# Editing a nanobody against an ABC transporter domain-containing protein

Target sequence: MLSLREVHKARGQGSQRYSLVIPRLELRAGQQYALVGPSGCGKSTLLDILALVSVPDRVQRFDFATSAGEYDIAELWREGLQKQLADLRSRHLGYVLQTGGLLGYLDVQSNIGLSRKLLGLADDGTVGQLAEQLEIGDQLRKKPAALSVGQRQRVSCARALAHSPQLLLADEPTAALDPLNAGRVMQLLLTQAKKQNACCLIATHDETLARSAGLAVLRIECRRDADGGVTATLGEPN

Starting nanobody sequence: DVQLQASGGGSVQAGGSLRLSCVASQNFSPKSIRGWYRQVPGSQRERVALILGDDPDYAGSVEGRFTISRDNAKNSIYLQMNNLKPEDSAVYYCRAHPRGDYWGQGTQVTVSS

Computed backbone of the complex, before any changes:
Amino acid sequence: MLSLREVHKARGQGSQRYSLVIPRLELRAGQQYALVGPSGCGKSTLLDILALVSVPDRVQRFDFATSAGEYDIAELWREGLQKQLADLRSRHLGYVLQTGGLLGYLDVQSNIGLSRKLLGLADDGTVGQLAEQLEIGDQLRKKPAALSVGQRQRVSCARALAHSPQLLLADEPTAALDPLNAGRVMQLLLTQAKKQNACCLIATHDETLARSAGLAVLRIECRRDADGGVTATLGEPN
Amino acid sequence: DVQLQASGGGSVQAGGSLRLSCVASQNFSPKSIRGWYRQVPGSQRERVALILGDDPDYAGSVEGRFTISRDNAKNSIYLQMNNLKPEDSAVYYCRAHPRGDYWGQGTQVTVSS
Repeated sequence: MLSLREVHKARGQGSQRYSLVIPRLELRAGQQYALVGPSGCGKSTLLDILALVSVPDRVQRFDFATSAGEYDIAELWREGLQKQLADLRSRHLGYVLQTGGLLGYLDVQSNIGLSRKLLGLADDGTVGQLAEQLEIGDQLRKKPAALSVGQRQRVSCARALAHSPQLLLADEPTAALDPLNAGRVMQLLLTQAKKQNACCLIATHDETLARSAGLAVLRIECRRDADGGVTATLGEPN
Repeated sequence: DVQLQASGGGSVQAGGSLRLSCVASQNFSPKSIRGWYRQVPGSQRERVALILGDDPDYAGSVEGRFTISRDNAKNSIYLQMNNLKPEDSAVYYCRAHPRGDYWGQGTQVTVSS
């Protein structure tokens, strides 16, 4: 699914520098992962790189394999192939934002179905089915302002899954929720992603919840370098 | 061993046509064959045409003149090159990318005025 080698992203300079280093990352199709680490450790930076919205500074390998083909992501960035990057994002990626990120002027049904409409997919009842499976089926005509935080997060999950992406990325999808609601949202998201055979990477500070949900754990660790800057490194599996 | 066999190069007058073929060994998925690149001596290898999922992508200098295609049954990609110009002269390489960066041996295209 995804294969990364020596992917680096830095921000700032000198003692204000923050660097993310990904020595190796392998995500397998249909598998479910948790990305854990302290707040500010670069979980969102890593997700933005995988979501094809942040260009890395240095790459030895960044391969994305979909049912449609295999892509050298570093080449797409280097050659300025923005249309192809956007096409990969719209067809194969789903992204759940920490703050929901729903469009306030659209009702729930329109928020969930937006990616399907932009892709020209048939109205085959998928939006309604997802809404039922994520326990928001009675909310379809409401706007985001009328929803609880937990309901907005379930709508955000449904939107990310509506076009059946092969890769689902979630950035702290339960961080604003009480523990019971957080567990329920996590369960609903993972169950639905599993039904679609989507690969999932969920960034969370709640390692206990991630392990209880059966996620394979990937860890980011930070260190202060001799120049005063900070380097965050994704840990090697084994 | 991974093997990509590029063929179809040769000499042609400006305005002529050539068709390049790249056949991958049976160990490749047809979807792992990426496309065509070219190199003039002393320059870096440059993109000519890629097949990205279902969509072809062309460098601006060849758009409208070159057409890339795939034949999954033959595990092959092709580059039809029409209205060739002397600046198209180069060694043309095909590439596959299924977990390693695999290149064909290249085929020389020479376009005379």

The site on the target, an ABC transporter domain-containing protein, was largely acidic. Its strands presented Glu26, Asp63, Glu70 and Asp72, and a helical stretch added Glu75 and Glu79. Target Tyr71, Leu76 and Leu81 formed a more hydrophobic patch beside Gln84. The starting nanobody met this surface with all three CDR loops and part of its framework.

All structures and changes in binding were computed predictions, and none was checked by experiment. Residues are numbered sequentially along each chain, not by an antibody scheme.

## 1. Leu52Trp

The predicted effect of Leu52Trp on binding, judged against the parent sequence (the best design so far), was a reduction. In CDR2, Leu52 had rested against target Tyr71, Leu76 and Gln84, whereas the tryptophan variant could not be placed reliably. The indole ring was probably too bulky for this patch, and the edit was discarded.

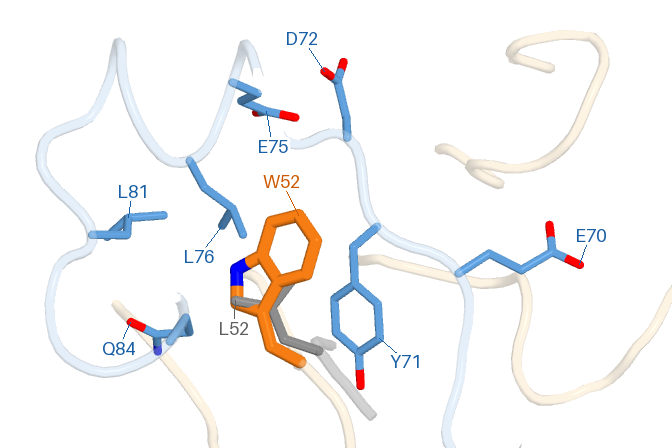
Leu52Trp is shown with the old side chain gray, the new one orange and target residues, including Tyr71, Leu76 and Gln84, blue. The close-ups each come from a single predicted structure, whose polar contacts are dashed; only those that persist from model to model count as bonds in the text.

## 2. Arg95Asn

The modelled interface for Arg95Asn was likely worse than that of the parent sequence. Arg95 in CDR3 had formed salt bridges with target Asp72 and Glu75. A short, neutral asparagine cannot replace that charge pairing, which may explain why the variant had no dependable binding geometry. Arginine was kept.

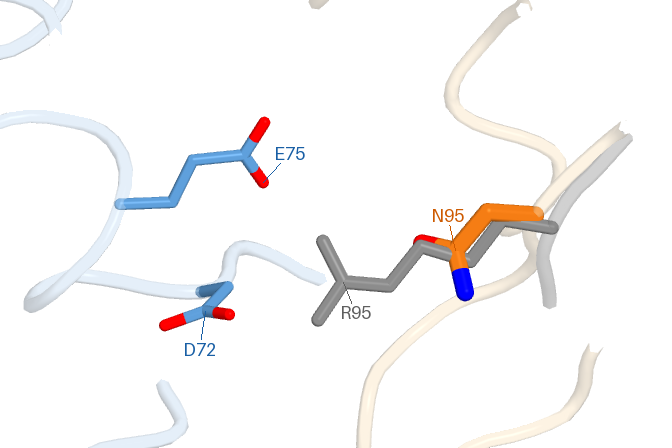
Arg95Asn is shown with target Asp72 and Glu75.

## 3. Ser32Gly

Versus the parent sequence, Ser32Gly was predicted to bind worse. Ser32 in CDR1 had only grazed target Glu70, so its contacts did not explain the variant's uncertain placement. Glycine may have loosened the backbone close to the nanobody's contact residue Arg34. Serine stayed.

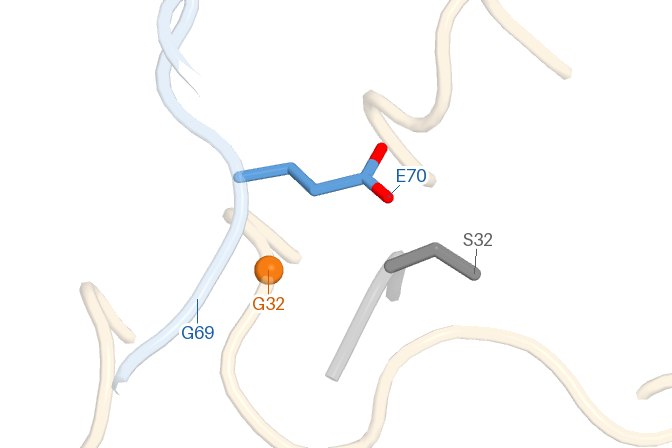
The Ser32Gly variant is laid onto the parent's pose beside target Gly69 and Glu70.

## 4. Arg99Val

The computed effect of Arg99Val was a reduction in binding relative to the parent sequence. Arg99 in CDR3 had made a salt bridge to target Glu26 and, through its backbone, a hydrogen bond to target Arg61. The variant gave no trustworthy complex and was dropped. Valine retains the backbone groups, so the loss of charge and reach was the likelier cause.

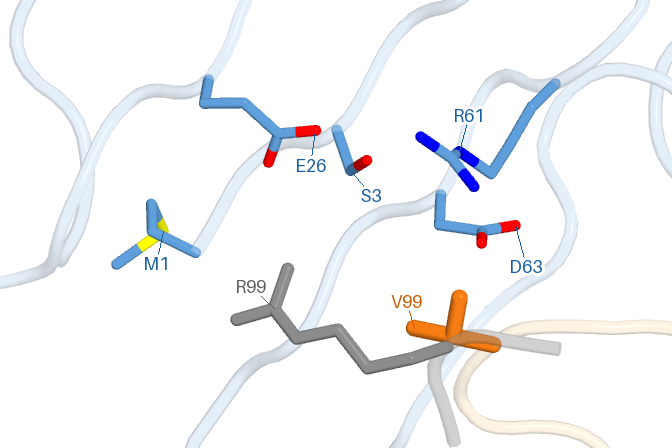
Arg99Val is shown among target Ser3, Glu26, Arg61 and Asp63.

## 5. Arg34Leu

The predicted interface for Arg34Leu was likely poorer than that of the parent sequence. Arg34 in CDR1 had hydrogen-bonded to the backbone of target Glu70, lain against Tyr71 and Asp72, and paired with Glu75. Leucine offers packing but neither polar interaction, a plausible reason why the variant found no well-defined position. The edit was not kept.

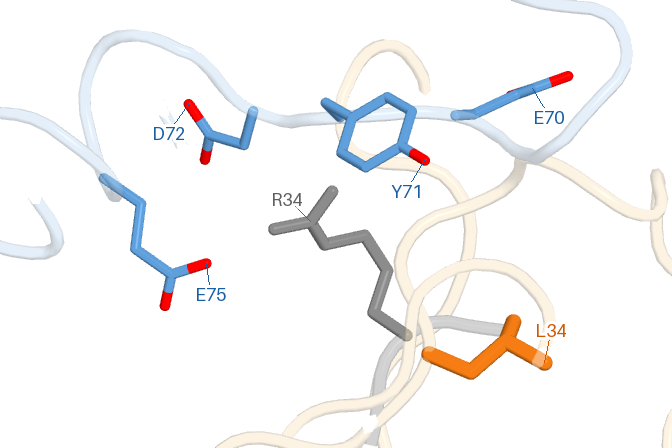
The Arg34Leu variant is laid onto the parent's pose near target Glu70, Tyr71, Asp72 and Glu75.

## 6. Lys31Arg

Compared with the parent sequence, Lys31Arg was expected to bind less well. Lys31 in CDR1 had donated a hydrogen bond to the backbone of target Ser67, while the arginine variant was too uncertain for contacts to be assigned. Both residues are basic, so positive charge alone appeared insufficient here. Lysine was retained.

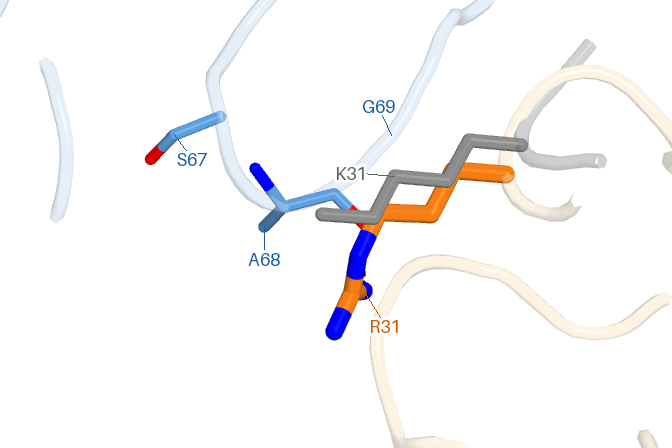
Lys31Arg is shown beside target Ser67, Ala68 and Gly69.

## 7. Pro98Ala

The predicted effect of Pro98Ala on binding, judged against the parent sequence, was neutral. Proline and alanine at this CDR3 position both just brushed target Glu70, and nanobody Lys31 gained a contact with target Gly69. The loop seemed not to depend on proline's rigid ring. With no clear gain, the parent sequence was unchanged.

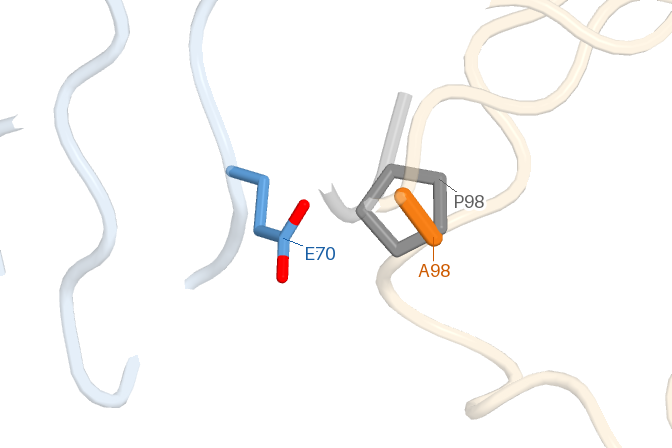
Pro98Ala is shown next to target Glu70.

## 8. Asp57Leu

The computed interface for Asp57Leu was likely worse than that of the parent sequence. Asp57 in CDR2 had sat against target Leu81 and hydrogen-bonded to Gln84. Leucine is similar in size but its side chain cannot accept that bond, which may be why the variant lacked a reliable pose. Aspartate stayed.

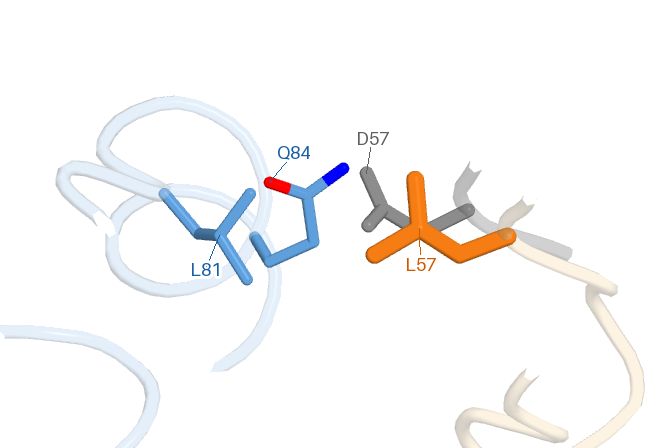
Asp57Leu is shown with target Leu81 and Gln84.

## 9. Lys31Asp

Versus the parent sequence, Lys31Asp was predicted to bind more weakly. Aspartate could not donate lysine's hydrogen bond to the backbone of target Ser67, and no convincing complex emerged. Repulsion from target Glu70 may have contributed, although charge could not explain the earlier loss with arginine. The edit was discarded.

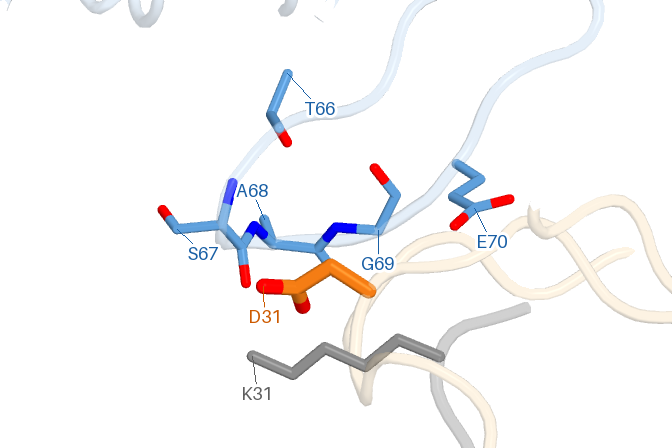
The Lys31Asp variant is laid onto the parent's pose beside target Thr66 through Glu70.

## 10. Asp57Tyr

The modelled effect of Asp57Tyr was a reduction in binding relative to the parent sequence. Aspartate's contacts with target Leu81 and Gln84 gave way to an uncertain placement. Tyrosine can form hydrogen bonds, but its hydroxyl lies much farther from the backbone and was perhaps misplaced for Gln84. The parent sequence stood.

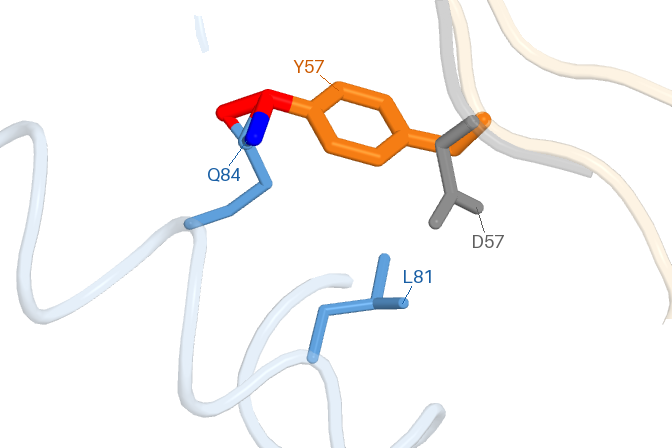
Asp57Tyr is shown beside target Leu81 and Gln84.

## 11. Asp57Phe

The predicted interface for Asp57Phe was likely inferior to that of the parent sequence. Although a phenyl ring could in principle cover target Leu81, the variant had no settled position and was dropped. Together with leucine and tyrosine, it suggested that a short polar partner for target Gln84 mattered more than added hydrophobic surface.

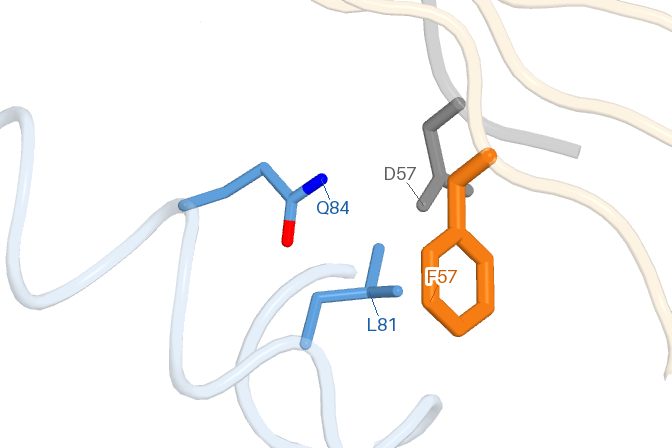
Asp57Phe is shown near target Leu81 and Gln84.

## 12. Arg34Met

Against the parent sequence, Arg34Met was computed to bind worse. Methionine is long and flexible, but it cannot reproduce arginine's bonds to target Glu75 and the Glu70 backbone. As with leucine, the complex could not be modelled with confidence, implying that the guanidinium group was important. Arginine remained.

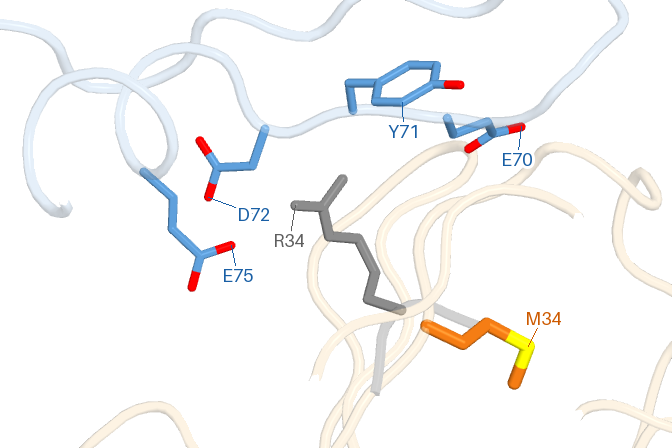
The Arg34Met variant is laid onto the parent's pose near target Glu70, Tyr71, Asp72 and Glu75.

## 13. Pro98Arg

The predicted effect of Pro98Arg on binding, judged against the parent sequence, was an improvement. Arginine packed against target Glu70, which proline had scarcely reached. Elsewhere, nanobody Lys31 gained contact with target Gly69, Arg34 lost its packing against target Tyr71, and Asp101 came near the like-charged target Asp72.

Since alanine had been neutral, the gain probably came from arginine's length or its charge over an acidic surface, although no salt bridge appeared. Pro98Arg entered the parent sequence.

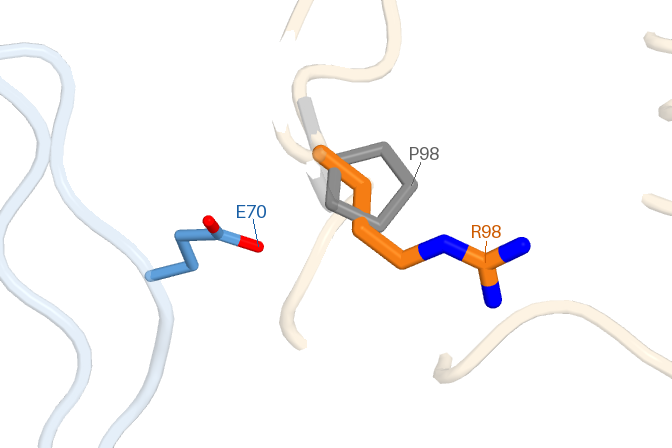
Pro98Arg is shown next to target Glu70.

## 14. Leu52Val

The modelled interface for Leu52Val was likely far better than that of the parent sequence. In the parent carrying Arg98, Leu52 had packed only against target Gln84, whereas valine also met Tyr71 and Leu76. Nanobody Leu50 gained packing against target Glu75, and His97 a hydrogen bond to target Asp72. Meanwhile, Arg95 approached the like-charged target Arg78, and Lys31 lost its contacts with target Ser67, Ala68 and Gly69.

The compact, branched valine may have let the nanobody seat more snugly, a reading consistent with the loss on introducing tryptophan. Leu52Val was carried forward with Pro98Arg.

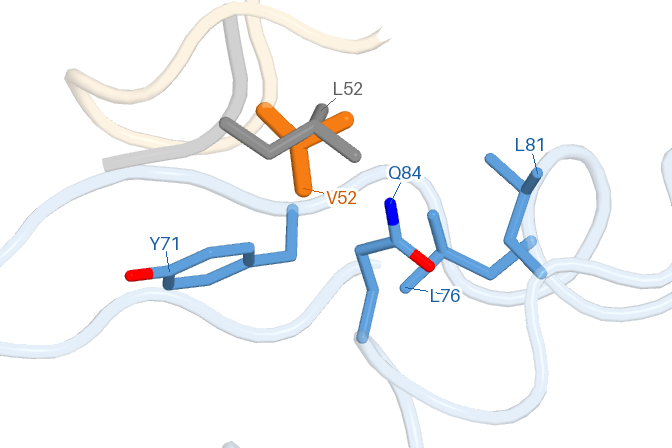
Leu52Val is shown among target Tyr71, Leu76, Leu81 and Gln84.

## 15. Lys31Thr

Versus the parent sequence, Lys31Thr was predicted to bind far worse. Lys31 by now had no stable target contact, and threonine only skimmed target Ala68 and Gly69. Nanobody His97 gained packing against target Asp63, the Arg99 backbone bonded to target Glu70, and Arg95 moved away from target Arg78. However, Leu50 lost its contact with target Glu75, and Asp57 its hydrogen bond to target Gln84.

Local contacts did not explain so large a drop, which may have reflected a shift in pose at the expense of CDR2. Lysine was kept.

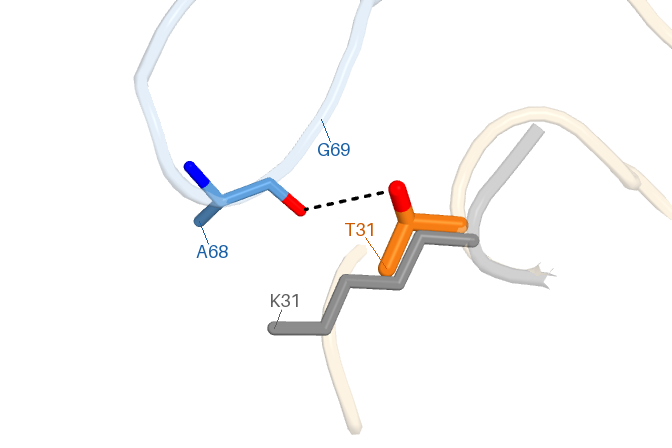
Lys31Thr is shown near target Ala68 and Gly69, with the old binder laid onto the new pose.

## 16. Ser29Gly

The computed effect of Ser29Gly on binding was an improvement over the parent sequence. Neither residue at this CDR1 position made lasting contact with the target, so the contacts offered no explanation. Glycine may have allowed a more favorable loop conformation. The edit was retained.

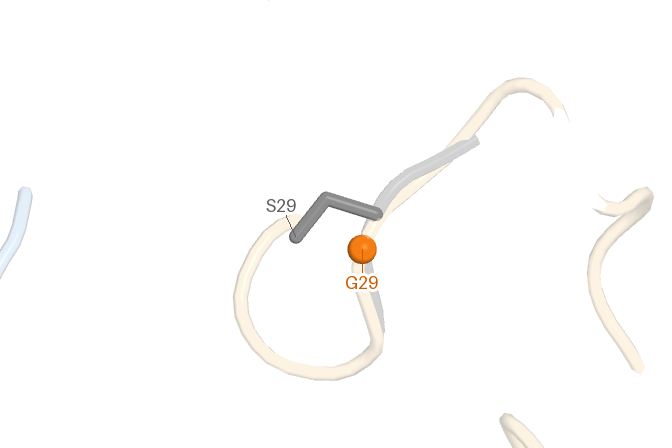
Ser29Gly is shown with no target residue close enough to be drawn.

## The final design and what the target favors

The best design combined Ser29Gly, Leu52Val and Pro98Arg. It was predicted to bind far better than the starting nanobody, and its interface was modelled with confidence.

Final nanobody sequence: DVQLQASGGGSVQAGGSLRLSCVASQNFGPKSIRGWYRQVPGSQRERVALIVGDDPDYAGSVEGRFTISRDNAKNSIYLQMNNLKPEDSAVYYCRAHRRGDYWGQGTQVTVSS

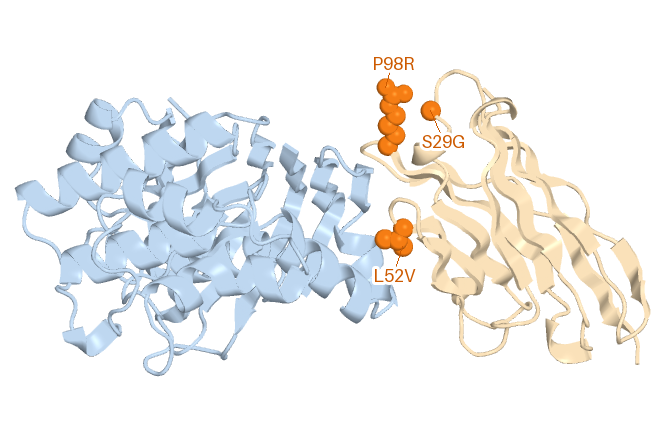
The final complex is shown with the target pale blue, the binder pale orange and the side chains that differ from the start as orange spheres.

The predictions favored a binder that met this acidic site with long basic side chains and hydrogen-bond donors. In the final complex, Arg95 paired with target Asp72 and Glu75, Arg99 with target Glu26, and Arg34 bonded to the backbone of target Glu70. Arginine was also preferred at position 98. Further contacts, untested by edits, joined framework Arg47 to target Glu79, Tyr37 and Leu50 to target Glu75, and His97 to target Asp63 and Asp72.

At the hydrophobic patch, the predictions favored small side chains: a nonpolar valine at binder position 52 against target Tyr71, Leu76 and Gln84, and a polar aspartate at 57 to bond with target Gln84. In CDR1 they preferred Gly29, Lys31 and Ser32, although none held a steady contact in the final complex. They disfavored the neutral replacements tried for Arg34, Arg95 and Arg99, added bulk at 52, and hydrophobic or aromatic residues at 57.